# Side-chain replacements in a nanobody designed against FlhC

The target was FlhC, a transcriptional regulator of flagellar genes in Gammaproteobacteria. The modelled site was made up of several helical segments and nearby loops, with many lysines and arginines set among nonpolar and acidic residues.

Target sequence: MIKRLKQYELTVQLIQRQARIAVIIRETAVPKDLIKAAYKELLGRPGNPGPIKESIRGLTHNVKRYKEATLFAKLFRSIETENIQGGIDNVIQAFDFFKMSLPDSSLDFTTAWLVARDLRNKQLRLITCHQCCSPVLIIVGSEKSLERCCVCRTAVKTEP

Starting nanobody sequence: EVQLVESGGGVVQPGRSLRLSCAASGFTISNSLMHWVRQAPGKGLEWIGYISYRSFTRYNPSLKSLVTISRDDSTNTLYLQMNSLRAEDTAIYYCAKDRVDGWPSYENLDFDYWGKGTLVTVSS

Predicted complex (target, then binder):
């Protein structure tokens, strides 16, 4: 009973942040049809369909989006360092803090979740710009040998 | 590289319990859907269940009362507890890592990575 209450509570928390249904399934094990029904009941509309992307493509194509994703990644890393076992709670906390800091940002919860997933799976790295000390997100395995700092635009090596 | 190594199999008497382990390396186990699957001699693959990122479980309805899946994030290890074992539970037991993208694959058992399996023989 307590475990099911926690499962249901997490489902509601993710719906309230408009997480994609595929994210909710992976976090909660709640069947898709139940999530669809809960989404409509809570928000008055269907949830966003579609599978989870293999990777975040185009993260660096738009400087504003890249900067916002990098800010989220920094917040997430800081929270996760304090609570390595926090799992999805760390993502939720980092996202909530991010939205308080940048309420007009178009970064949605699913994108934040993907950034967290890829940091944890080492498909993204967070490094420090040597020029301005701002964080820089690096896509691991990118064909680019250099990336541009999202703040000062200084070239930064993608390979450690 | 992703590796999954099952252990804890062997010969066990009917009515006994057995706990299988799956040591994962090359990824963090809580960042994937982790499944148990078994294959009895001469039979096809049978999905047992999975554990979600937040440690919620879902089971094959025919096995729900007999098995429990759990996970230890600090040791990166997946477990399968089996109770009241019967001769028909004789099988090779595999752990498997689901895809990190798309939809969960438990209906078609199309998982990214499989362990080598551990044999459980239930015999008097």
């Amino acid at each position: 009973m307590i475990k099911r209450l926690k499962q249901y509570e997490l489902t509601v928390q993710l719906i309230q942040r408009q997480a994609r249904i595929a994210v909710i399934i992976r976090e909660t094990a709640v069947p898709k049809d139940l999530i669809k029904a809960a989404y409509k009941e809570l928000l008055g509309r269907p949830g966003n369909p579609g599978p989870i992307k293999e990777s975040i493509r185009g993260l660096t194509h738009n400087v504003k989006r890249y900067k916002e994703a990098t800010l989220f990644a920094k917040l997430f890393r800081s929270i996760e360092t304090e609570n390595i076992q926090g799992g999805i709670d760390n993502v939720i906390q980092a996202f909530d803090f991010f939205k308080m800091s940048l309420p007009d940002s178009s970064l949605d919860f699913t994108t934040a979740w993907l950034v967290a997933r890829d940091l944890r799976n080492k498909q993204l790295r967070l490094i420090t710009c040597h020029q301005c000390c701002s964080p820089v997100l690096i896509i691991v395995g990118s064909e680019k040998s250099l990336e541009r700092c999202c703040v000062c635009r200084t070239a930064v090596k993608t390979e450690p | 590289e992703v590796q999954l190594v099952e252990s804890g199999g062997g010969v066990v008497q009917p009515g006994r319990s057995l706990r299988l382990s799956c040591a994962a390396s090359g990824f963090t186990i809580s960042n994937s859907l982790m499944h148990w699957v078994r294959q009895a001699p001469g039979k096809g693959l049978e999905w047992i269940g999975y554990i979600s990122y937040r440690s919620f479980t879902r089971y094959n309805p025919s096995l729900k009362s007999l098995v429990t899946i759990s996970r230890d994030d600090s040791t990166n290890t997946l477990y399968l507890q089996m109770n009241s074992l019967r001769a028909e539970d004789t099988a090779i037991y595999y752990c498997a890592k689901d895809r990190v993208d798309g939809w969960p694959s438990y209906e078609n058992l199309d998982f990214d990575y499989w362990g080598k399996g551990t044999l459980v023989t239930v015999s008097s």

All structures and outcomes were computed, and none was measured in a laboratory. Residues were numbered sequentially along each chain, without an antibody numbering scheme.

In the starting model, the binder's three recognition loops (CDR1, CDR2 and CDR3) converged on the target stretch from Ile25 to Ala29. Each round altered the best design so far, called the current lead, and was compared with it.

Round 1. Replacing serine 55 with glutamate and phenylalanine 56 with leucine, both in CDR2, was predicted to be very harmful. Ser55 had formed a backbone hydrogen bond with target Lys3, while Phe56 had rested against target Lys3, Lys6, Gln7 and Thr28. The variant could not be placed reliably on the target. Leucine may have covered this patch less well than a ring, but the two effects could not be separated. The starting design remained the current lead.

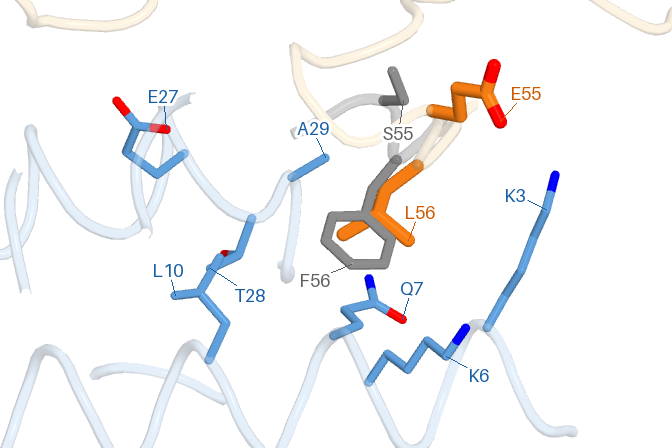
Serine 55 to glutamate and phenylalanine 56 to leucine near target Lys3, Lys6, Gln7 and Thr28, with old side chains gray, new ones orange and target residues blue. In every panel, a dashed line is a polar contact in that particular model; only those that persist from model to model count as bonds in the text.

Round 2. With phenylalanine 56 changed to tyrosine, the nanobody was predicted to bind better. The ring still lay against target Lys3, Gln7 and Thr28, though no longer Lys6, and the residue gained a hydrogen bond to the Gln7 backbone. Tyrosine adds a hydroxyl while keeping the aromatic surface, which plausibly explained the gain. This variant became the current lead.

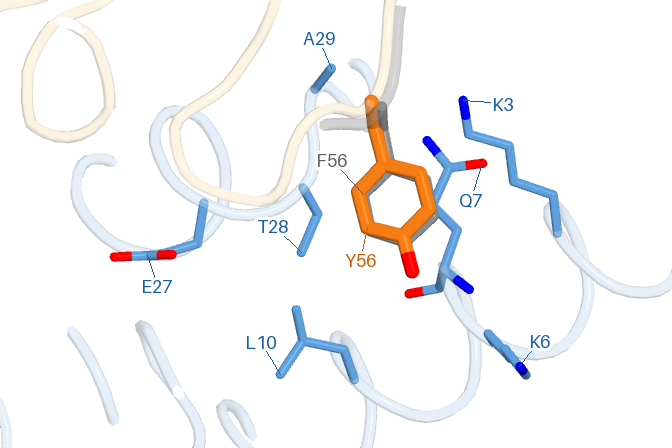
Phenylalanine 56 to tyrosine beside target Lys3, Lys6, Gln7 and Thr28.

Round 3. Two CDR3 replacements, tryptophan 103 to isoleucine and proline 104 to methionine, gave a variant predicted to bind far worse. Trp103 had spanned target Ile21, Ala22, Ile25, Lys32, Gly50 and Pro51, and Pro104 had touched target Ile25. No dependable model of the complex emerged. Losing the broad indole ring, the stiffening effect of proline or both could have been responsible, and neither replacement was kept.

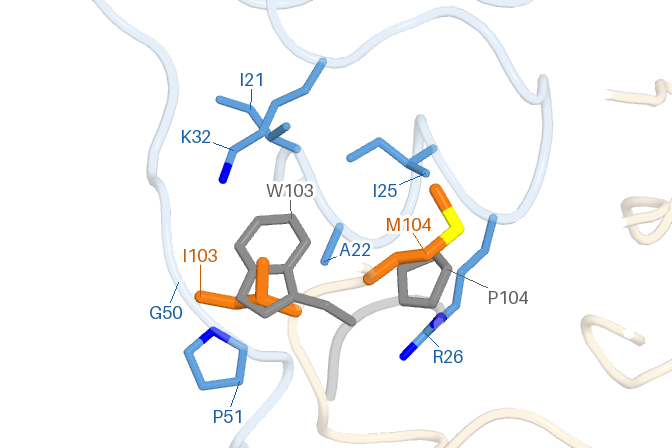
Tryptophan 103 to isoleucine and proline 104 to methionine among target Ala22, Ile25, Lys32 and Pro51.

Round 4. Changing tyrosine 53 to serine and tryptophan 103 to tyrosine was predicted to do great harm. In CDR2, Tyr53 had hydrogen-bonded to target Arg26 and packed against target Arg26, Glu27 and Trp113, while Trp103 had covered the patch around target Ile25. The variant's position on the target was uncertain. Both replacements reduced aromatic surface, a likely cost that could not be divided between them. The current lead stood.

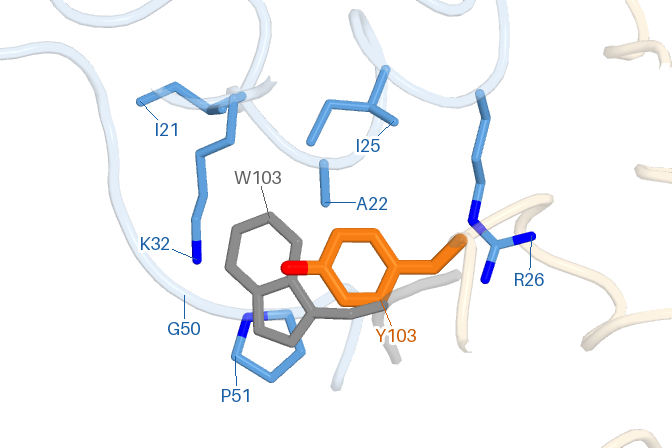
Tryptophan 103 to tyrosine, overlaid on the earlier design's pose, with target Ala22, Ile25, Lys32 and Pro51.

Round 5. Serine 55 to glycine, together with valine 100 to threonine, was predicted to be helpful. Gly55 only grazed target Lys3, where serine had made a backbone hydrogen bond. In CDR3, Thr100 kept valine's backbone hydrogen bond to target Arg117, while binder Gly102 lost its bond to target Arg26. These contacts did not explain the gain, and neither replacement could be credited alone. Both were carried forward.

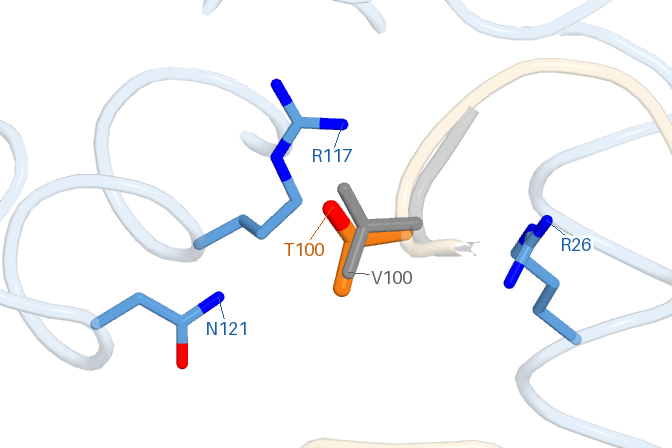
Valine 100 to threonine near target Arg26, Arg117 and Asn121.

Round 6. The single replacement of aspartate 101 to alanine was predicted to make binding far worse. This CDR3 aspartate had made a backbone hydrogen bond to target Arg26 and lain against target Glu54, despite their shared negative charge. Alanine removed that apparent repulsion, yet no reliable bound arrangement was found. Aspartate may have supported the loop's shape or suited the largely basic surroundings, and it stayed in the current lead.

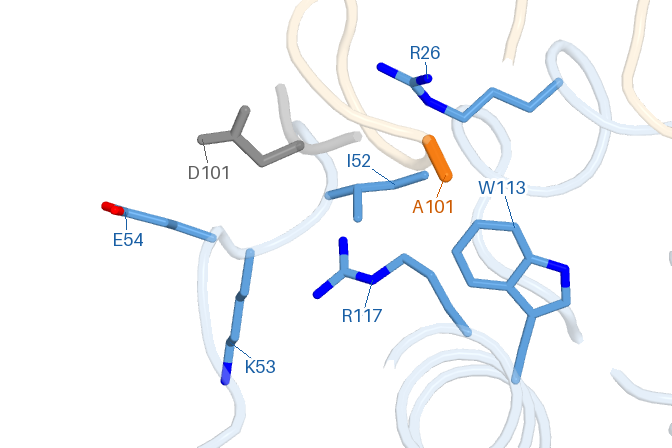
Aspartate 101 to alanine, overlaid on the earlier design's pose, with target Arg26, Lys53, Glu54 and Arg117.

Round 7. A variant with asparagine 31 changed to tyrosine, in CDR1, was predicted to bind worse. Either side chain packed against target Arg120, so the differences lay elsewhere. Binder Ser52 gained contact with target Thr28, and Gly102 regained its backbone bond to target Arg26. However, binder Tyr53 lost a hydrogen bond to that arginine, and Asp101 lost contact with target Glu54. The larger residue may have shifted the central interface unfavorably, and it was not kept.

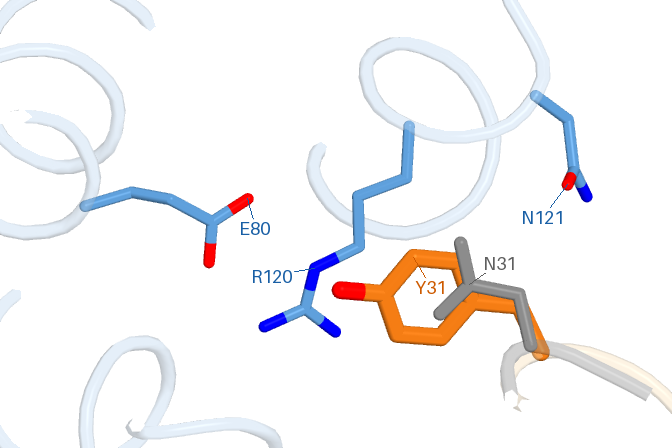
Asparagine 31 to tyrosine near target Glu80, Arg120 and Asn121.

Round 8. Glycine 55 to alanine and glycine 102 to serine were together predicted to be very harmful. Gly55 had made only slight contact with target Lys3, whereas Gly102 in CDR3 had been hydrogen-bonded to target Ile52, backbone to backbone. The variant yielded no trustworthy complex. Glycine fits tight spaces and unusual backbone angles, so even a small side chain at either position might have distorted a loop. Both glycines were retained.

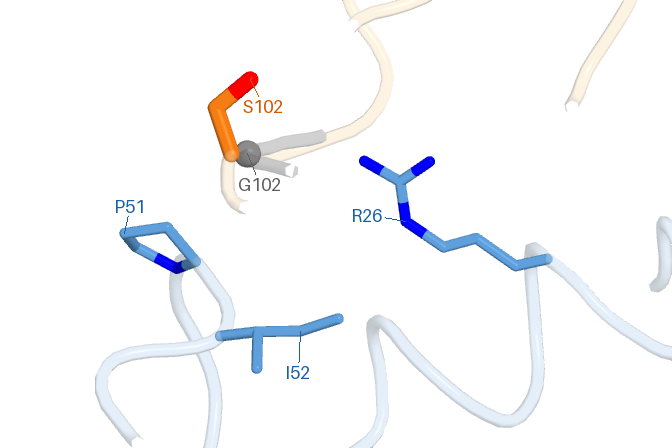
Glycine 102 to serine beside target Arg26, Pro51 and Ile52.

Round 9. Far worse binding was predicted when serine 52 was changed to phenylalanine and aspartate 101 to glutamate. Binder Ser52 in CDR2 had hydrogen-bonded to the backbone of target Glu27 and touched target Ala29, while Asp101 had contacted target Arg26 and Glu54. The new contacts could not be modelled with confidence. Phenylalanine lacks serine's hydroxyl and is much bulkier, and glutamate reaches further than aspartate, so either might have spoiled a close fit. The current lead was unchanged.

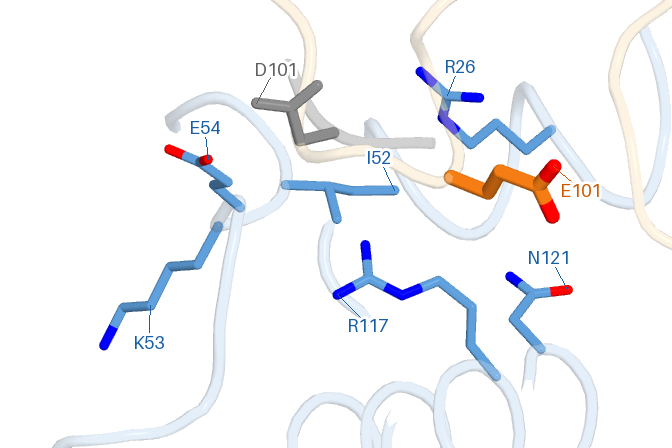
Aspartate 101 to glutamate, overlaid on the earlier design's pose, with target Arg26, Lys53, Glu54 and Arg117.

Round 10. Leucine 33 to isoleucine, paired with threonine 100 to aspartate, was predicted to be strongly harmful. Leu33 in CDR1 had leaned on target Arg26, and the Thr100 backbone had bonded to target Arg117. The variant had no convincing placement, even though it added a negative charge near arginines. Altered branching at either position, or the charge itself, may have been responsible. The pair was dropped.

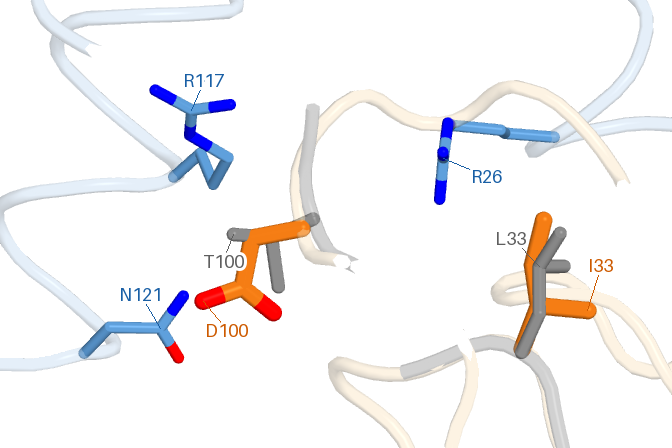
Leucine 33 to isoleucine and threonine 100 to aspartate, overlaid on the earlier design's pose, with target Arg26, Arg117 and Asn121.

Round 11. After arginine 54 was changed to glycine and tyrosine 56 to phenylalanine, the design was predicted to bind better. Binder Arg54 in CDR2 had touched target Leu10 and formed a salt bridge with target Asp89; Gly54 instead made a hydrogen bond between its backbone and that of target Glu27. Phe56 gave up the bond to target Gln7 and recovered contact with target Lys6. Because tyrosine had been favored in round 2, glycine was possibly the source of the gain, but it was not tested alone. Both replacements entered the current lead.

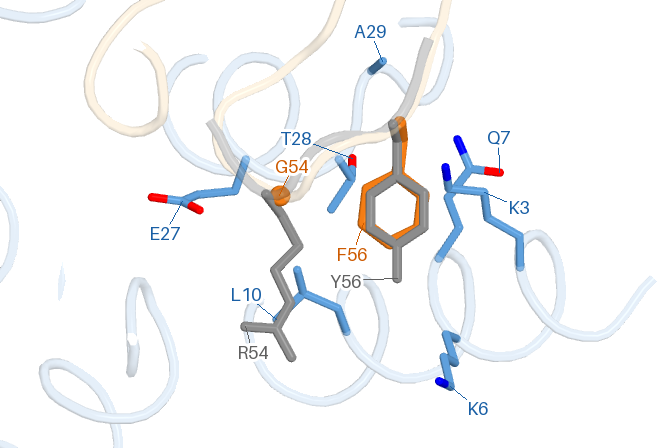
Arginine 54 to glycine and tyrosine 56 to phenylalanine near target Lys6, Gln7, Leu10 and Glu27.

Round 12. Combining asparagine 31 to tyrosine with glycine 102 to aspartate was predicted to make binding far worse. Tyr31 packed against and hydrogen-bonded to target Arg120, which asparagine had only brushed in the current lead. Asp102 exchanged glycine's backbone bond to target Ile52 for one to target Arg26, and binder Tyr53 and Asp101 each lost a hydrogen bond to that arginine. The new contacts apparently failed to offset these central losses, and the variant was set aside.

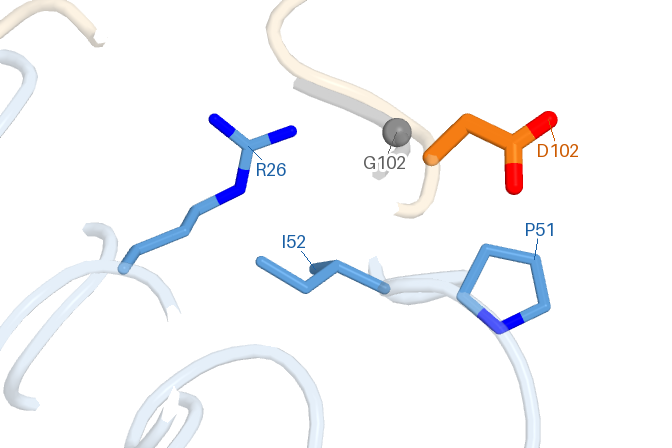
Glycine 102 to aspartate beside target Arg26, Pro51 and Ile52.

Round 13. Glycine 55 to tryptophan was predicted to be very harmful. In the current lead, Gly55 made a backbone hydrogen bond to target Lys3, but with tryptophan no credible complex was obtained. This part of CDR2 probably could not accommodate so large a side chain, and glycine was kept.

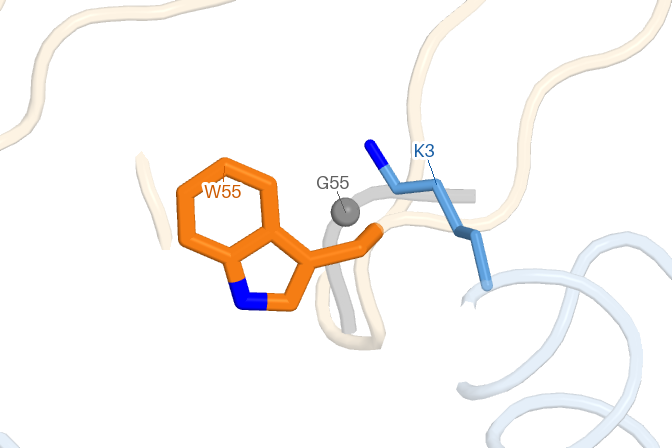
Glycine 55 to tryptophan, overlaid on the earlier design's pose, with target Lys3.

Round 14. On its own, glycine 102 to aspartate gave a variant predicted to bind far worse. As in round 12, its backbone bond moved from target Ile52 to Arg26, and binder Tyr53 and Asp101 lost hydrogen bonds to that arginine. Binder Asn31 gained hydrogen bonds to target Arg117 and Asn121 without rescuing the design. Aspartate thus sufficed for a large predicted loss, probably by displacing the CDR3 backbone, and was not adopted.

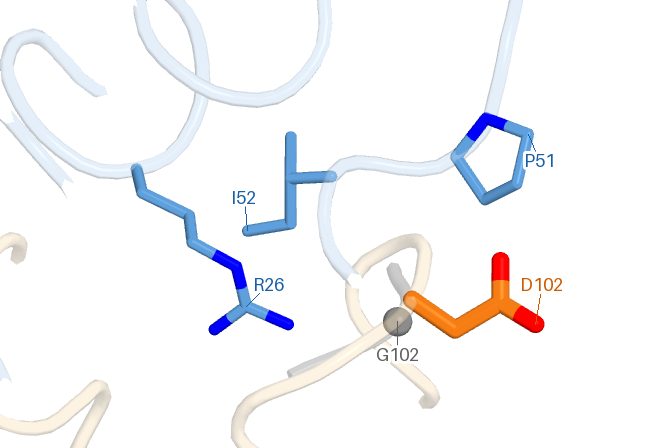
Glycine 102 to aspartate with target Arg26, Pro51 and Ile52.

Round 15. Changing tyrosine 53 to valine was predicted to be severely harmful. Valine preserved the backbone bond with target Arg26 and the packing against target Arg26 and Glu27. It lost the side-chain hydrogen bond to that arginine and the contact with target Trp113, and new contacts between binder Asn31 and target Asn121 did not compensate. Tyrosine's reach and hydroxyl therefore appeared important, and the current lead was retained.

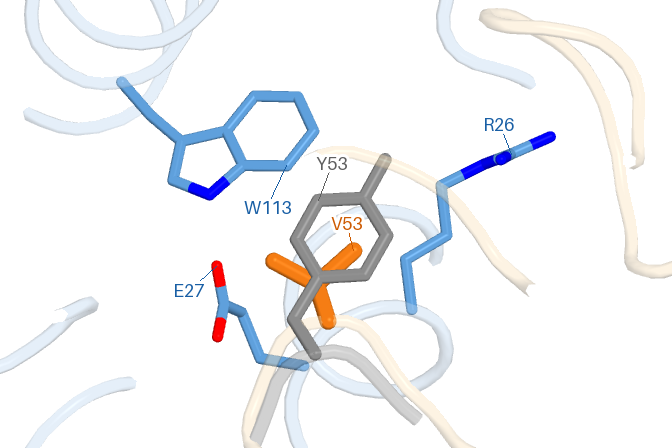
Tyrosine 53 to valine beside target Arg26, Glu27 and Trp113.

The best design overall came from round 11. It differed from the start by arginine 54 to glycine, serine 55 to glycine and valine 100 to threonine. It was predicted to bind far better than the starting design, and its interface was modelled with confidence.

Final nanobody sequence: EVQLVESGGGVVQPGRSLRLSCAASGFTISNSLMHWVRQAPGKGLEWIGYISYGGFTRYNPSLKSLVTISRDDSTNTLYLQMNSLRAEDTAIYYCAKDRTDGWPSYENLDFDYWGKGTLVTVSS

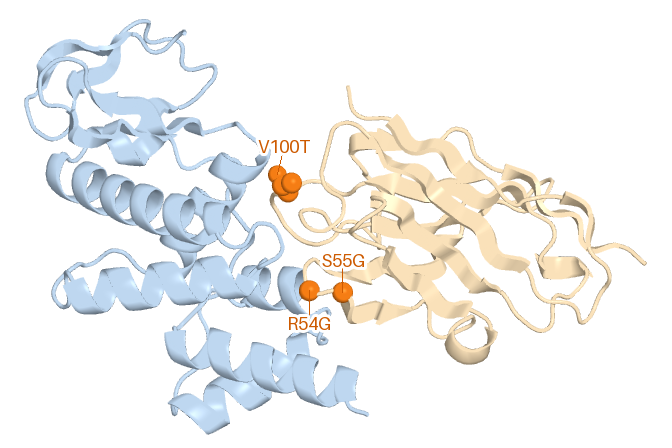
The whole final complex, with the target pale blue, the binder pale orange and the side chains that differ from the start as orange spheres.

The predictions favored a binder built around target Arg26, which was contacted by binder Leu33, Tyr53 and the backbones of Arg99 and Asp101. In CDR2, they favored a long, hydroxyl-bearing aromatic residue at 53, glycines at 54 and 55, and phenylalanine or tyrosine at 56 against the target's N-terminal helix. In CDR3, they favored threonine at 100, aspartate at 101 and glycine at 102 against the backbone of target Ile52. The small, polar Ser52 and the nonpolar Leu33, Trp103 and Pro104 of the binder also appeared worth keeping, although these, like positions 54 and 100, were changed only in pairs.

The predictions disfavored bulky rings at binder positions 31 and 55, a short side chain at 53, loss of aspartate at 101 and an added side chain at 102. On the whole, they favored close backbone pairing and broad aromatic packing at the center of the site over extra contacts at its edge.